# Mutating an antibody against a Rothia ArsR-family regulator

The starting design is an antibody Fv modelled against a putative ArsR-family transcriptional regulator from Rothia. The target sequence may represent just one domain of the protein.

Target: MENGSAHKDWEHEFGASVAIFSALAHPLRLAIAHHLVERPHSVSELHSCLGISQPLASHHLRILREAHVVEGSSRAGPPYTA

Starting design: VH: EVKLHQSGAELVNPGASVKISCKAPGYTFGDYLTEWVKQRPGHGLEWIGEIDPDNGKTNYNEKFKDKATFTADTSSNTAYMQLSSLTSDDSAVYYCAKLAVPYWGQGTTVTVSS VL: DIELTQSPSSMYASLGERVTITCKASQDIYGVLNWFQQKPGKSPKTLIYHTFLLADGVPSRFSGSGSGQDYSLIISSLEFEDMGIYYCLQSRPGRKTFGGGTKLELK

Computed backbone of the complex, before any changes:
Amino acid sequence: MENGSAHKDWEHEFGASVAIFSALAHPLRLAIAHHLVERPHSVSELHSCLGISQPLASHHLRILREAHVVEGSSRAGPPYTA
Amino acid sequence: EVKLHQSGAELVNPGASVKISCKAPGYTFGDYLTEWVKQRPGHGLEWIGEIDPDNGKTNYNEKFKDKATFTADTSSNTAYMQLSSLTSDDSAVYYCAKLAVPYWGQGTTVTVSS
Amino acid sequence: DIELTQSPSSMYASLGERVTITCKASQDIYGVLNWFQQKPGKSPKTLIYHTFLLADGVPSRFSGSGSGQDYSLIISSLEFEDMGIYYCLQSRPGRKTFGGGTKLELK
Repeated sequence: MENGSAHKDWEHEFGASVAIFSALAHPLRLAIAHHLVERPHSVSELHSCLGISQPLASHHLRILREAHVVEGSSRAGPPYTA
Repeated sequence: EVKLHQSGAELVNPGASVKISCKAPGYTFGDYLTEWVKQRPGHGLEWIGEIDPDNGKTNYNEKFKDKATFTADTSSNTAYMQLSSLTSDDSAVYYCAKLAVPYWGQGTTVTVSS
Repeated sequence: DIELTQSPSSMYASLGERVTITCKASQDIYGVLNWFQQKPGKSPKTLIYHTFLLADGVPSRFSGSGSGQDYSLIISSLEFEDMGIYYCLQSRPGRKTFGGGTKLELK
């Protein structure tokens, strides 16, 4: 069997790290991640804390979730966590 | 340079109303809450409340709930605060801010005469 | 409501000194704390948001730290232009509140 699995694992982990850094390369997303390290928050709490509209907060949370920096969804479901 | 432009100083009689405007760049207006802040001479900063320009939702400090009314006009990228039933205690500098950007207005001085 | 107690209420410091201003909340604010500077006759200027994020154009000698109820603004080496009044603001969901302010004067 060719040793392609180890090579693919390295490329996958490198790509995942780039996605995380890209998702955190924004002041609002850094602030969101910081707050979620402290405790879980809903979108409705975060947009108020950040001083931004709820749609903008949802946008940034989606970017963080897609990069696997955070988990969760809305206040109606489980709060977001780091 | 000031990025939030507020309307000019007001000299008004007791019992009157004033409406303070706060014009923002279009790229920040709808995405950022507009905060309103009061500062009396010799006193610190007091948070009056905020408005989400995207949906018009407001959040008032209970102390100011019967004093201040916020509105927003997306077509002009301008937020407004109306102060009603003015008394000498309302004489202050009033600021608008978008804290997340961050931007502050230059302040609007309201003087309630005798 | 959440009360913020700033300490000290005023202070004198020399150029080049390290200055620490504290803000204590009456309950946990989980890092939703901003710092502002205000010079006489001017609008407030944001220095730090969300405990530690430096606002654009603010010199790197300013930093923030803290968690829970206890927060600090630090000026690593005081400059002449750093004189003024410093305020903290907590922004938990609900009513936002300012601290009472700290006046920083050059010795």

Numbering runs sequentially along each chain and follows no antibody convention. All structures and binding effects described here come from computation, and none has been measured.

The heavy chain lies along a short target loop. Heavy-chain Asp31 and Leu33 form backbone-to-backbone hydrogen bonds with target Ser53 and Gly51, while Tyr32 rests against target Ile52 and Asp54 against target Pro55. The light chain covers the neighbouring helices: its His50, Phe52 and Leu53 meet the target between Leu30 and His35, its Tyr30 reaches target Arg39, and its Val32 and Pro93 touch target Cys49.

## Heavy-chain E50R with light-chain G31S and F52Q

This triple mutant is expected to be a weaker binder than the parent sequence, which is kept. In the parent, heavy-chain Glu50 grazes target Ser48, light-chain Gly31 has no steady partner, and light-chain Phe52 lies against target His34. The mutant cannot be placed reliably. Reversing a charge or losing the aromatic contact could be responsible, but the effects cannot be separated.

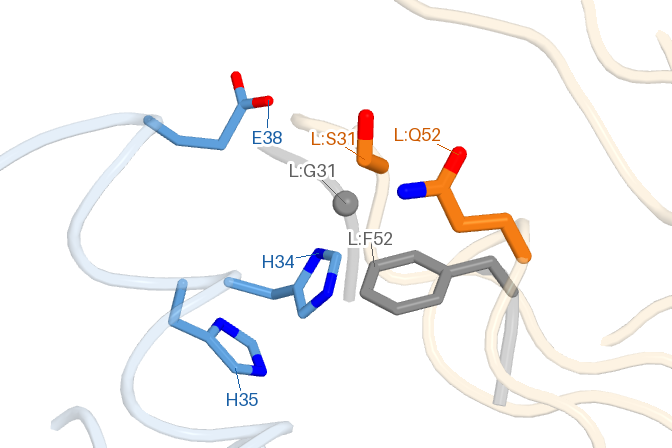
Light-chain F52Q and G31S near target His34, His35 and Glu38, with old side chains in gray, new ones in orange and target residues in blue. Each close-up shows one of several predicted models, with close polar atoms joined by dashes; the text goes by what most predictions agree on, which may be fewer bonds.

## Light-chain S91P

Proline at this CDR-L3 position is predicted to be harmless, with no clear gain, so serine stays. Both residues only brush target Ser48 and Cys49. Elsewhere, heavy-chain Glu50 gains a hydrogen bond to target Ser48, but light-chain Val32 leaves target Cys49 and light-chain Arg92 approaches the like-charged target Arg39. These shifts may cancel.

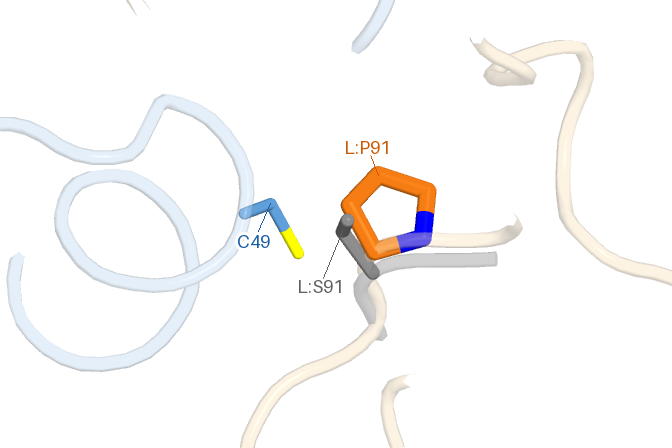
Light-chain S91P beside target Cys49.

## Heavy-chain D31N and A100E with light-chain F52L

The mutant scores far below the parent sequence and is discarded. Heavy-chain Asp31 normally pairs with the target Ser53 backbone and touches Leu56, heavy-chain Ala100 sits against target Gly51, and light-chain Phe52 covers target His34. No dependable pose emerges afterwards. Forcing a charged glutamate into alanine's small space is a plausible cost, although either other mutation could contribute.

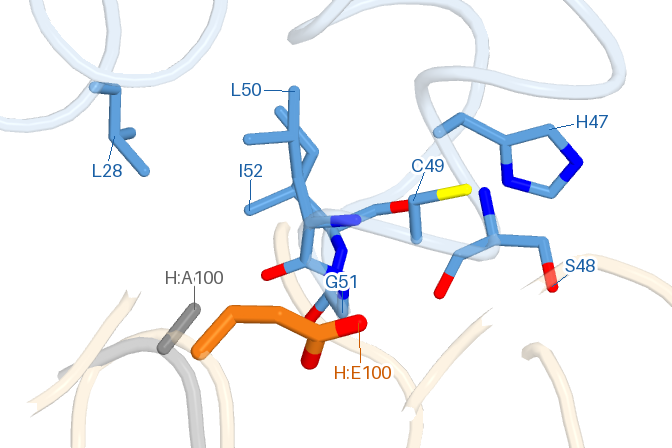
Heavy-chain A100E, laid onto the parent's pose, near target Leu28 and the stretch from His47 to Ile52.

## Light-chain L53S

This mutation is predicted to be harmful, and leucine is retained. In CDR-L2, Leu53 lies against target Leu30 and Ala31, whereas the serine mutant has no well-defined placement. A short polar side chain probably cannot cover this hydrophobic helix surface.

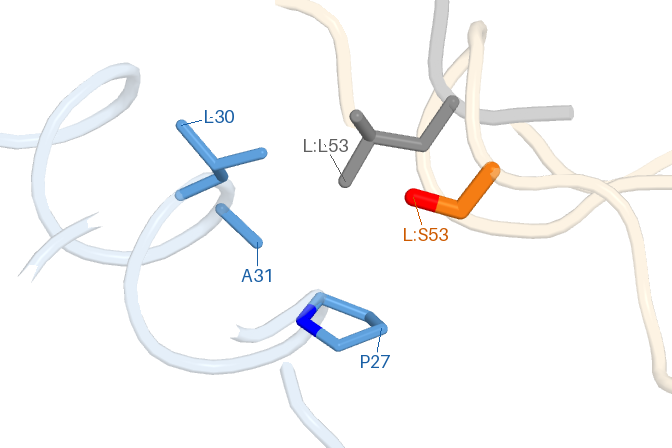
Light-chain L53S near target Pro27, Leu30 and Ala31.

## Light-chain S91D

With aspartate here, the antibody is expected to be a much weaker binder, and the parent sequence stands. Serine's light touch on target Ser48 and Cys49 gives way to an uncertain pose. Since proline is tolerated, losing the hydroxyl is an unlikely explanation. The likelier cost is stripping water from a carboxylate beside uncharged target residues.

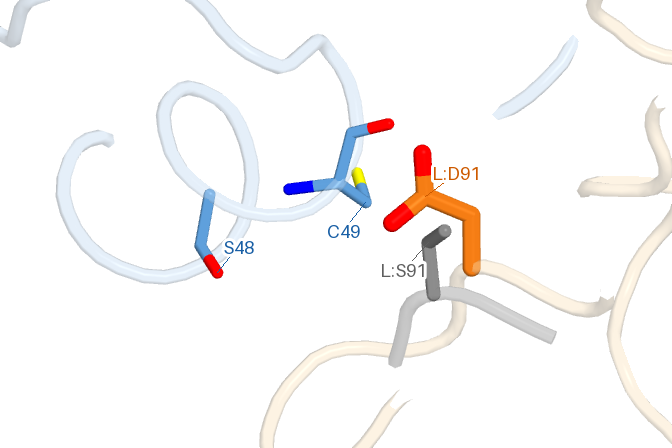
Light-chain S91D beside target Ser48 and Cys49.

## Heavy-chain A100T with light-chain G31L and Y49K

Together these mutations score below the parent sequence and are dropped. Of the original residues, only heavy-chain Ala100 has a steady partner, target Gly51, and the mutant yields no trustworthy pose. Added bulk or the new framework charge might interfere, but neither is tested alone.

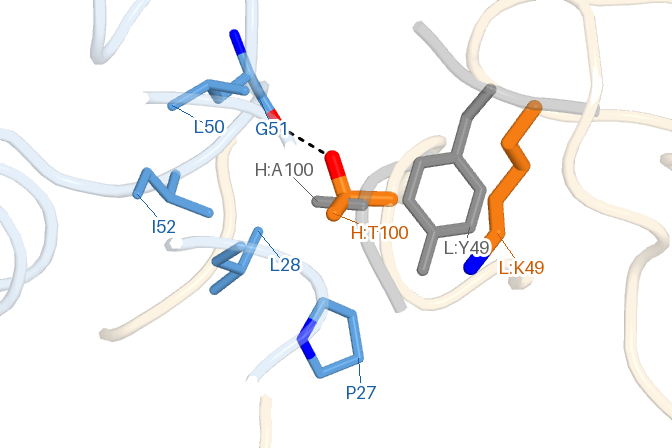
Heavy-chain A100T and light-chain Y49K near target Pro27, Leu28, Leu50, Gly51 and Ile52.

## Heavy-chain D54S

The serine mutant is expected to be a stronger binder and becomes the parent sequence. This CDR-H2 position touches target Pro55 both before and after. The gains lie elsewhere: heavy-chain Asp52 hydrogen-bonds to the target Gln54 backbone, and heavy-chain Glu50 and light-chain Lys96 both bond to target Ser48. Proline offers a carboxylate no partner, so a small neutral residue may let the loop settle more comfortably.

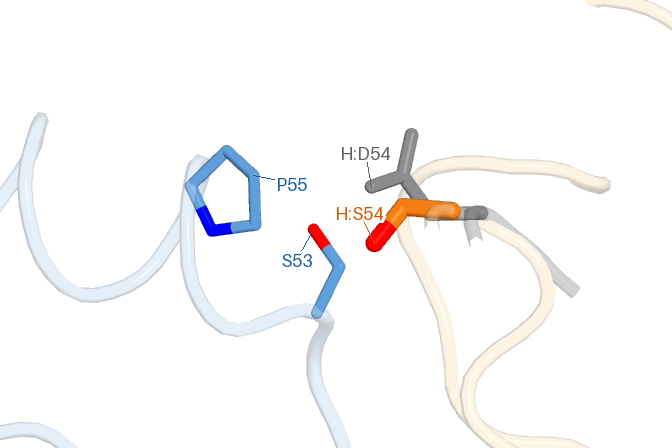
Heavy-chain D54S beside target Ser53 and Pro55.

## Heavy-chain Y32E

Glutamate in place of this CDR-H1 tyrosine is predicted to be very harmful and is rejected. The ring rests on target Ile52, and without it no reliable complex is modelled. A broad aromatic face can shield isoleucine from water, a role for which a charged side chain is presumably ill suited.

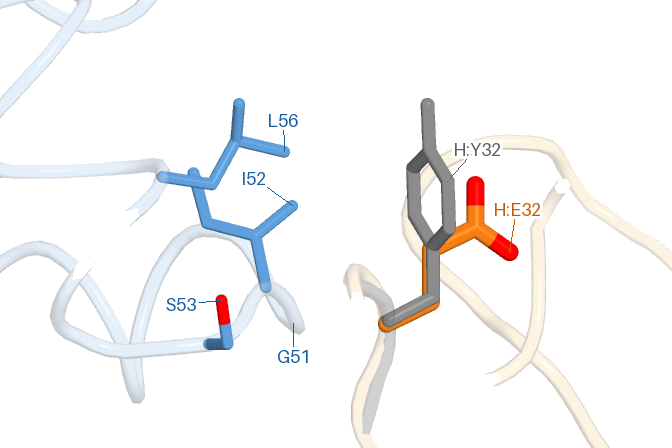
Heavy-chain Y32E near target Gly51, Ile52, Ser53 and Leu56.

## Light-chain V32S

This mutant scores above the parent sequence and replaces it. Valine in CDR-L1 presses against target His35 and Cys49, while serine merely skims His35. Heavy-chain Ala100 also loosens its contact with target Gly51. However, light-chain framework Tyr49 now lies against target Leu28 and Leu50 and hydrogen-bonds to the Leu50 backbone. Removing valine's branched bulk may allow the light chain to reseat, trading a local contact for better ones nearby.

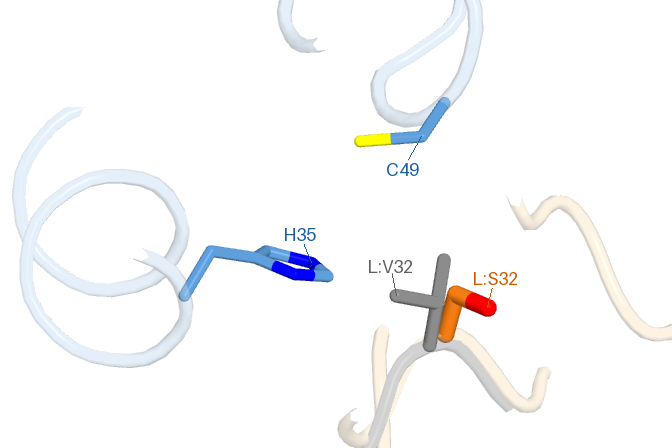
Light-chain V32S near target His35 and Cys49.

## Light-chain T51N

The mutant scores level with the parent sequence and is not carried forward. Neither threonine nor asparagine steadily touches the target from this CDR-L2 position, which fits the neutral result. The accompanying loss of contact between light-chain Ser91 and target Cys49 has no evident cost.

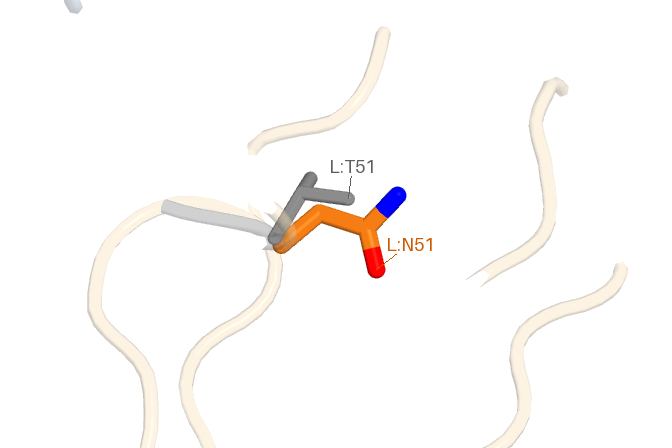
Light-chain T51N, with no target residue close enough to be drawn.

## Heavy-chain G30T

Threonine is predicted to be harmless but no improvement, so glycine remains. A glancing contact with target Ser53 becomes a hydrogen bond from the binder's backbone. Meanwhile, heavy-chain Ser54 leaves target Pro55, and light-chain Tyr49 loses its contact with target Leu28 and its bond to Leu50. These losses may offset the new bond.

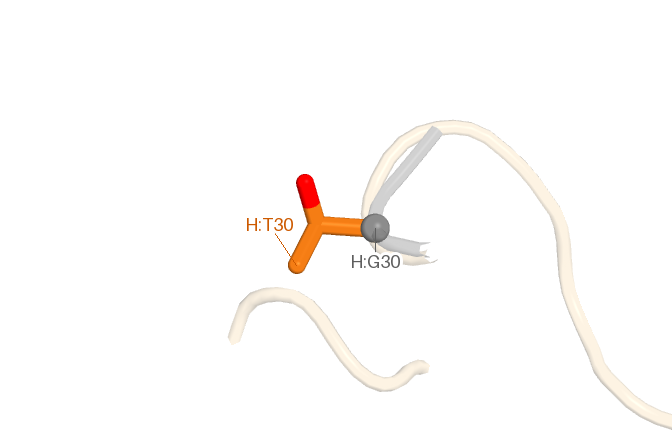
Heavy-chain G30T, shown without any target residue because none is near enough.

## Heavy-chain S54L

Leucine is expected to make a weaker binder, and the parent sequence keeps serine. The larger side chain loses target Pro55 and only grazes Ser53. Heavy-chain Asp52 loses its bond to the target Gln54 backbone, and light-chain His50 and Ser91 no longer rest against target Cys49. Taken with the aspartate comparison, this suggests that the site prefers a residue that is small as well as neutral.

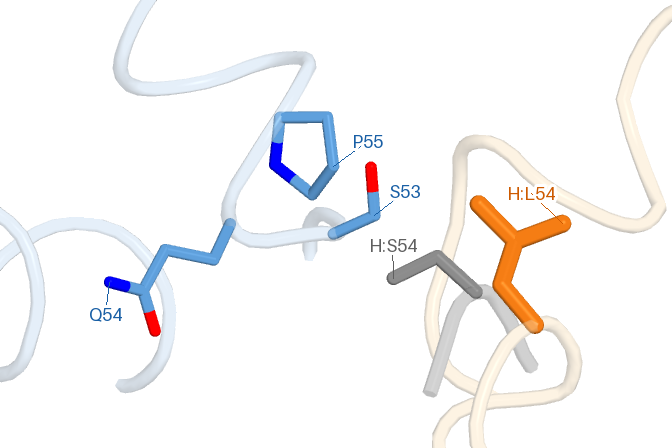
Heavy-chain S54L near target Ser53, Gln54 and Pro55.

## Heavy-chain D31T with light-chain Y30Q and Y49I

This combination is predicted to be harmful and is set aside. Heavy-chain Thr31 preserves aspartate's contacts and adds a hydrogen bond to target Ser53. Light-chain Gln30 bonds to target Arg39 but lacks the backbone bond that Tyr30 makes to target His35. Light-chain His50 shifts from target Cys49 and Leu50 towards His34. Light-chain Ile49 keeps none of tyrosine's contacts with target Leu28 and Leu50, a plausible but unproven reason for the decline.

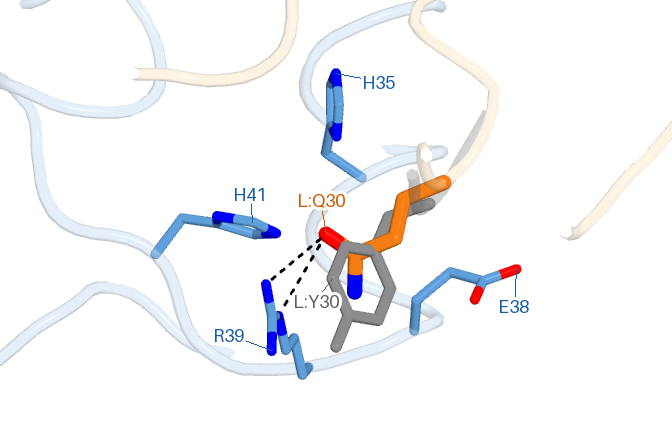
Light-chain Y30Q near target His35, Glu38, Arg39 and His41.

## Light-chain G94L

The leucine mutant scores about the same as the parent sequence, which is retained. Glycine in CDR-L3 barely reaches target Ser48, and leucine finds no steady partner. Light-chain Ser32 gains a bond to target His35, and light-chain His50 again exchanges target Cys49 and Leu50 for His34, apparently with little net effect.

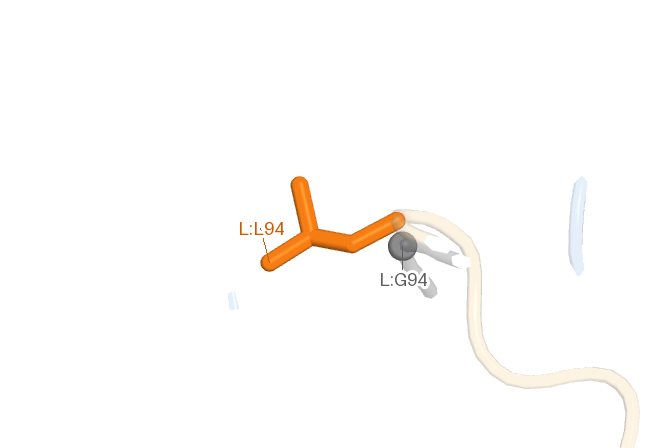
Light-chain G94L, with no target residue within drawing distance.

## Heavy-chain L99I with light-chain G31S and S91T

These mutations are jointly predicted to be helpful, and all three enter the parent sequence. Light-chain Ser31 hydrogen-bonds to target Glu38, where glycine only brushed His34 and His35. Light-chain Thr91 preserves the contact and backbone hydrogen bond that serine now makes with target Cys49. Heavy-chain position 99 has no steady target contact either way. Light-chain Leu53 gains target Pro27, and light-chain His50 turns to target His34.

A hydroxyl suits the Glu38 carboxylate, but no single mutation can be credited. G31S also appears in the earlier, lower-scoring mutant with E50R and F52Q, so it does not guarantee a gain.

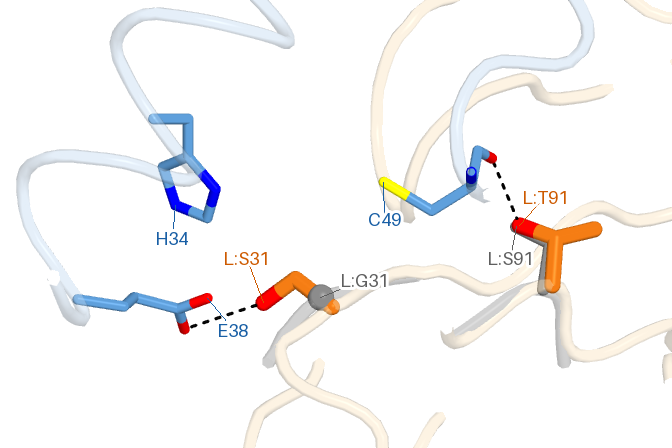
Light-chain S91T and G31S near target His34, Glu38 and Cys49.

## Heavy-chain L33I, S54N and A100L

This mutant is expected to be a far weaker binder and is not adopted. Ile33 keeps leucine's contacts with target Gly51 and Ile52. Asn54 touches target Ser53 as well as Pro55, and Leu100 presses against target Leu28 and Leu50, which alanine only skims. Yet heavy-chain Asp52 loses target Ser53 and Gln54, and light-chain Tyr49 loses target Leu28. The larger side chains may displace useful neighbours, though the contacts do not fully explain so large a drop.

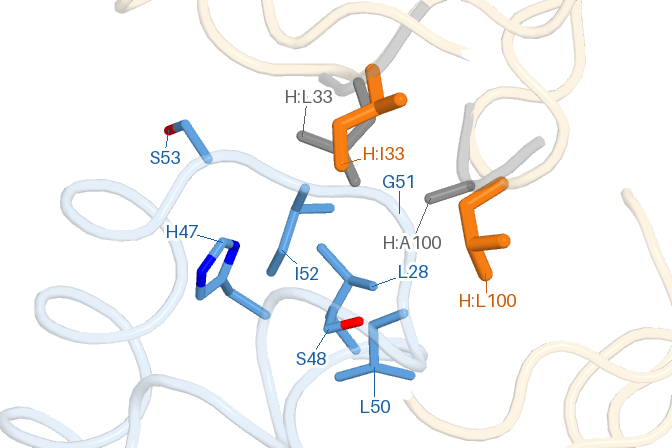
Heavy-chain L33I and A100L near target Leu28, His47, Ser48 and Leu50 to Ser53.

## The resulting design

The best design carries heavy-chain D54S and L99I with light-chain G31S, V32S and S91T. It is expected to be a much stronger binder than the starting design, and its interface is modelled with confidence.

Final design: VH: EVKLHQSGAELVNPGASVKISCKAPGYTFGDYLTEWVKQRPGHGLEWIGEIDPSNGKTNYNEKFKDKATFTADTSSNTAYMQLSSLTSDDSAVYYCAKIAVPYWGQGTTVTVSS VL: DIELTQSPSSMYASLGERVTITCKASQDIYSSLNWFQQKPGKSPKTLIYHTFLLADGVPSRFSGSGSGQDYSLIISSLEFEDMGIYYCLQTRPGRKTFGGGTKLELK

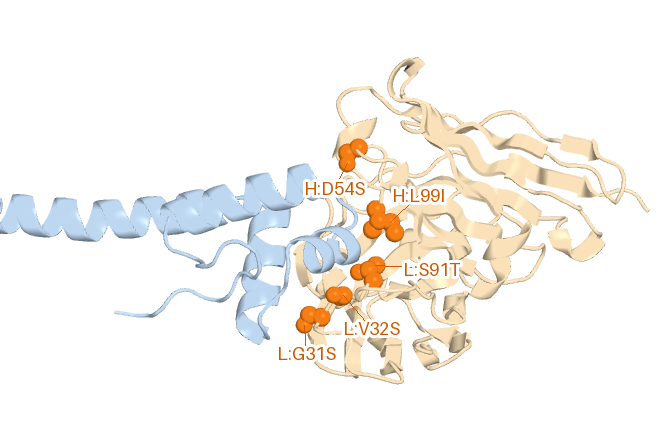
The final complex, with the target in pale blue, the binder in pale orange and side chains that differ from the start as orange spheres.

## What the target wants from a binder

Along the target's Gly51–Ser53 loop, the predictions favor backbone pairing through heavy-chain residues 31 and 33, with aromatic Tyr32 covering target Ile52 and Leu56. Beside target Pro55 they favor a small neutral residue at heavy-chain 54, with neighbouring Asp52 bonding to the target Gln54 backbone.

On the helices, they favor hydrophobic light-chain Leu53 near target Pro27 and a small serine at light-chain 32. The best model also places light-chain Tyr49 on target Leu28 and Leu50, His50 and Phe52 on target His34, and Tyr30 on target Arg39. Light-chain Ser31, Thr91 and Lys96 supply hydrogen bonds to target Glu38, Cys49 and Ser48, respectively.

The clearest changes to avoid are acidic residues at heavy-chain 32 or light-chain 91, serine at light-chain 53, and leucine's bulk at heavy-chain 54. Enlarging heavy-chain Ala100 or replacing light-chain Tyr49 or Phe52 also looks unfavorable, though that evidence comes only from combined mutations.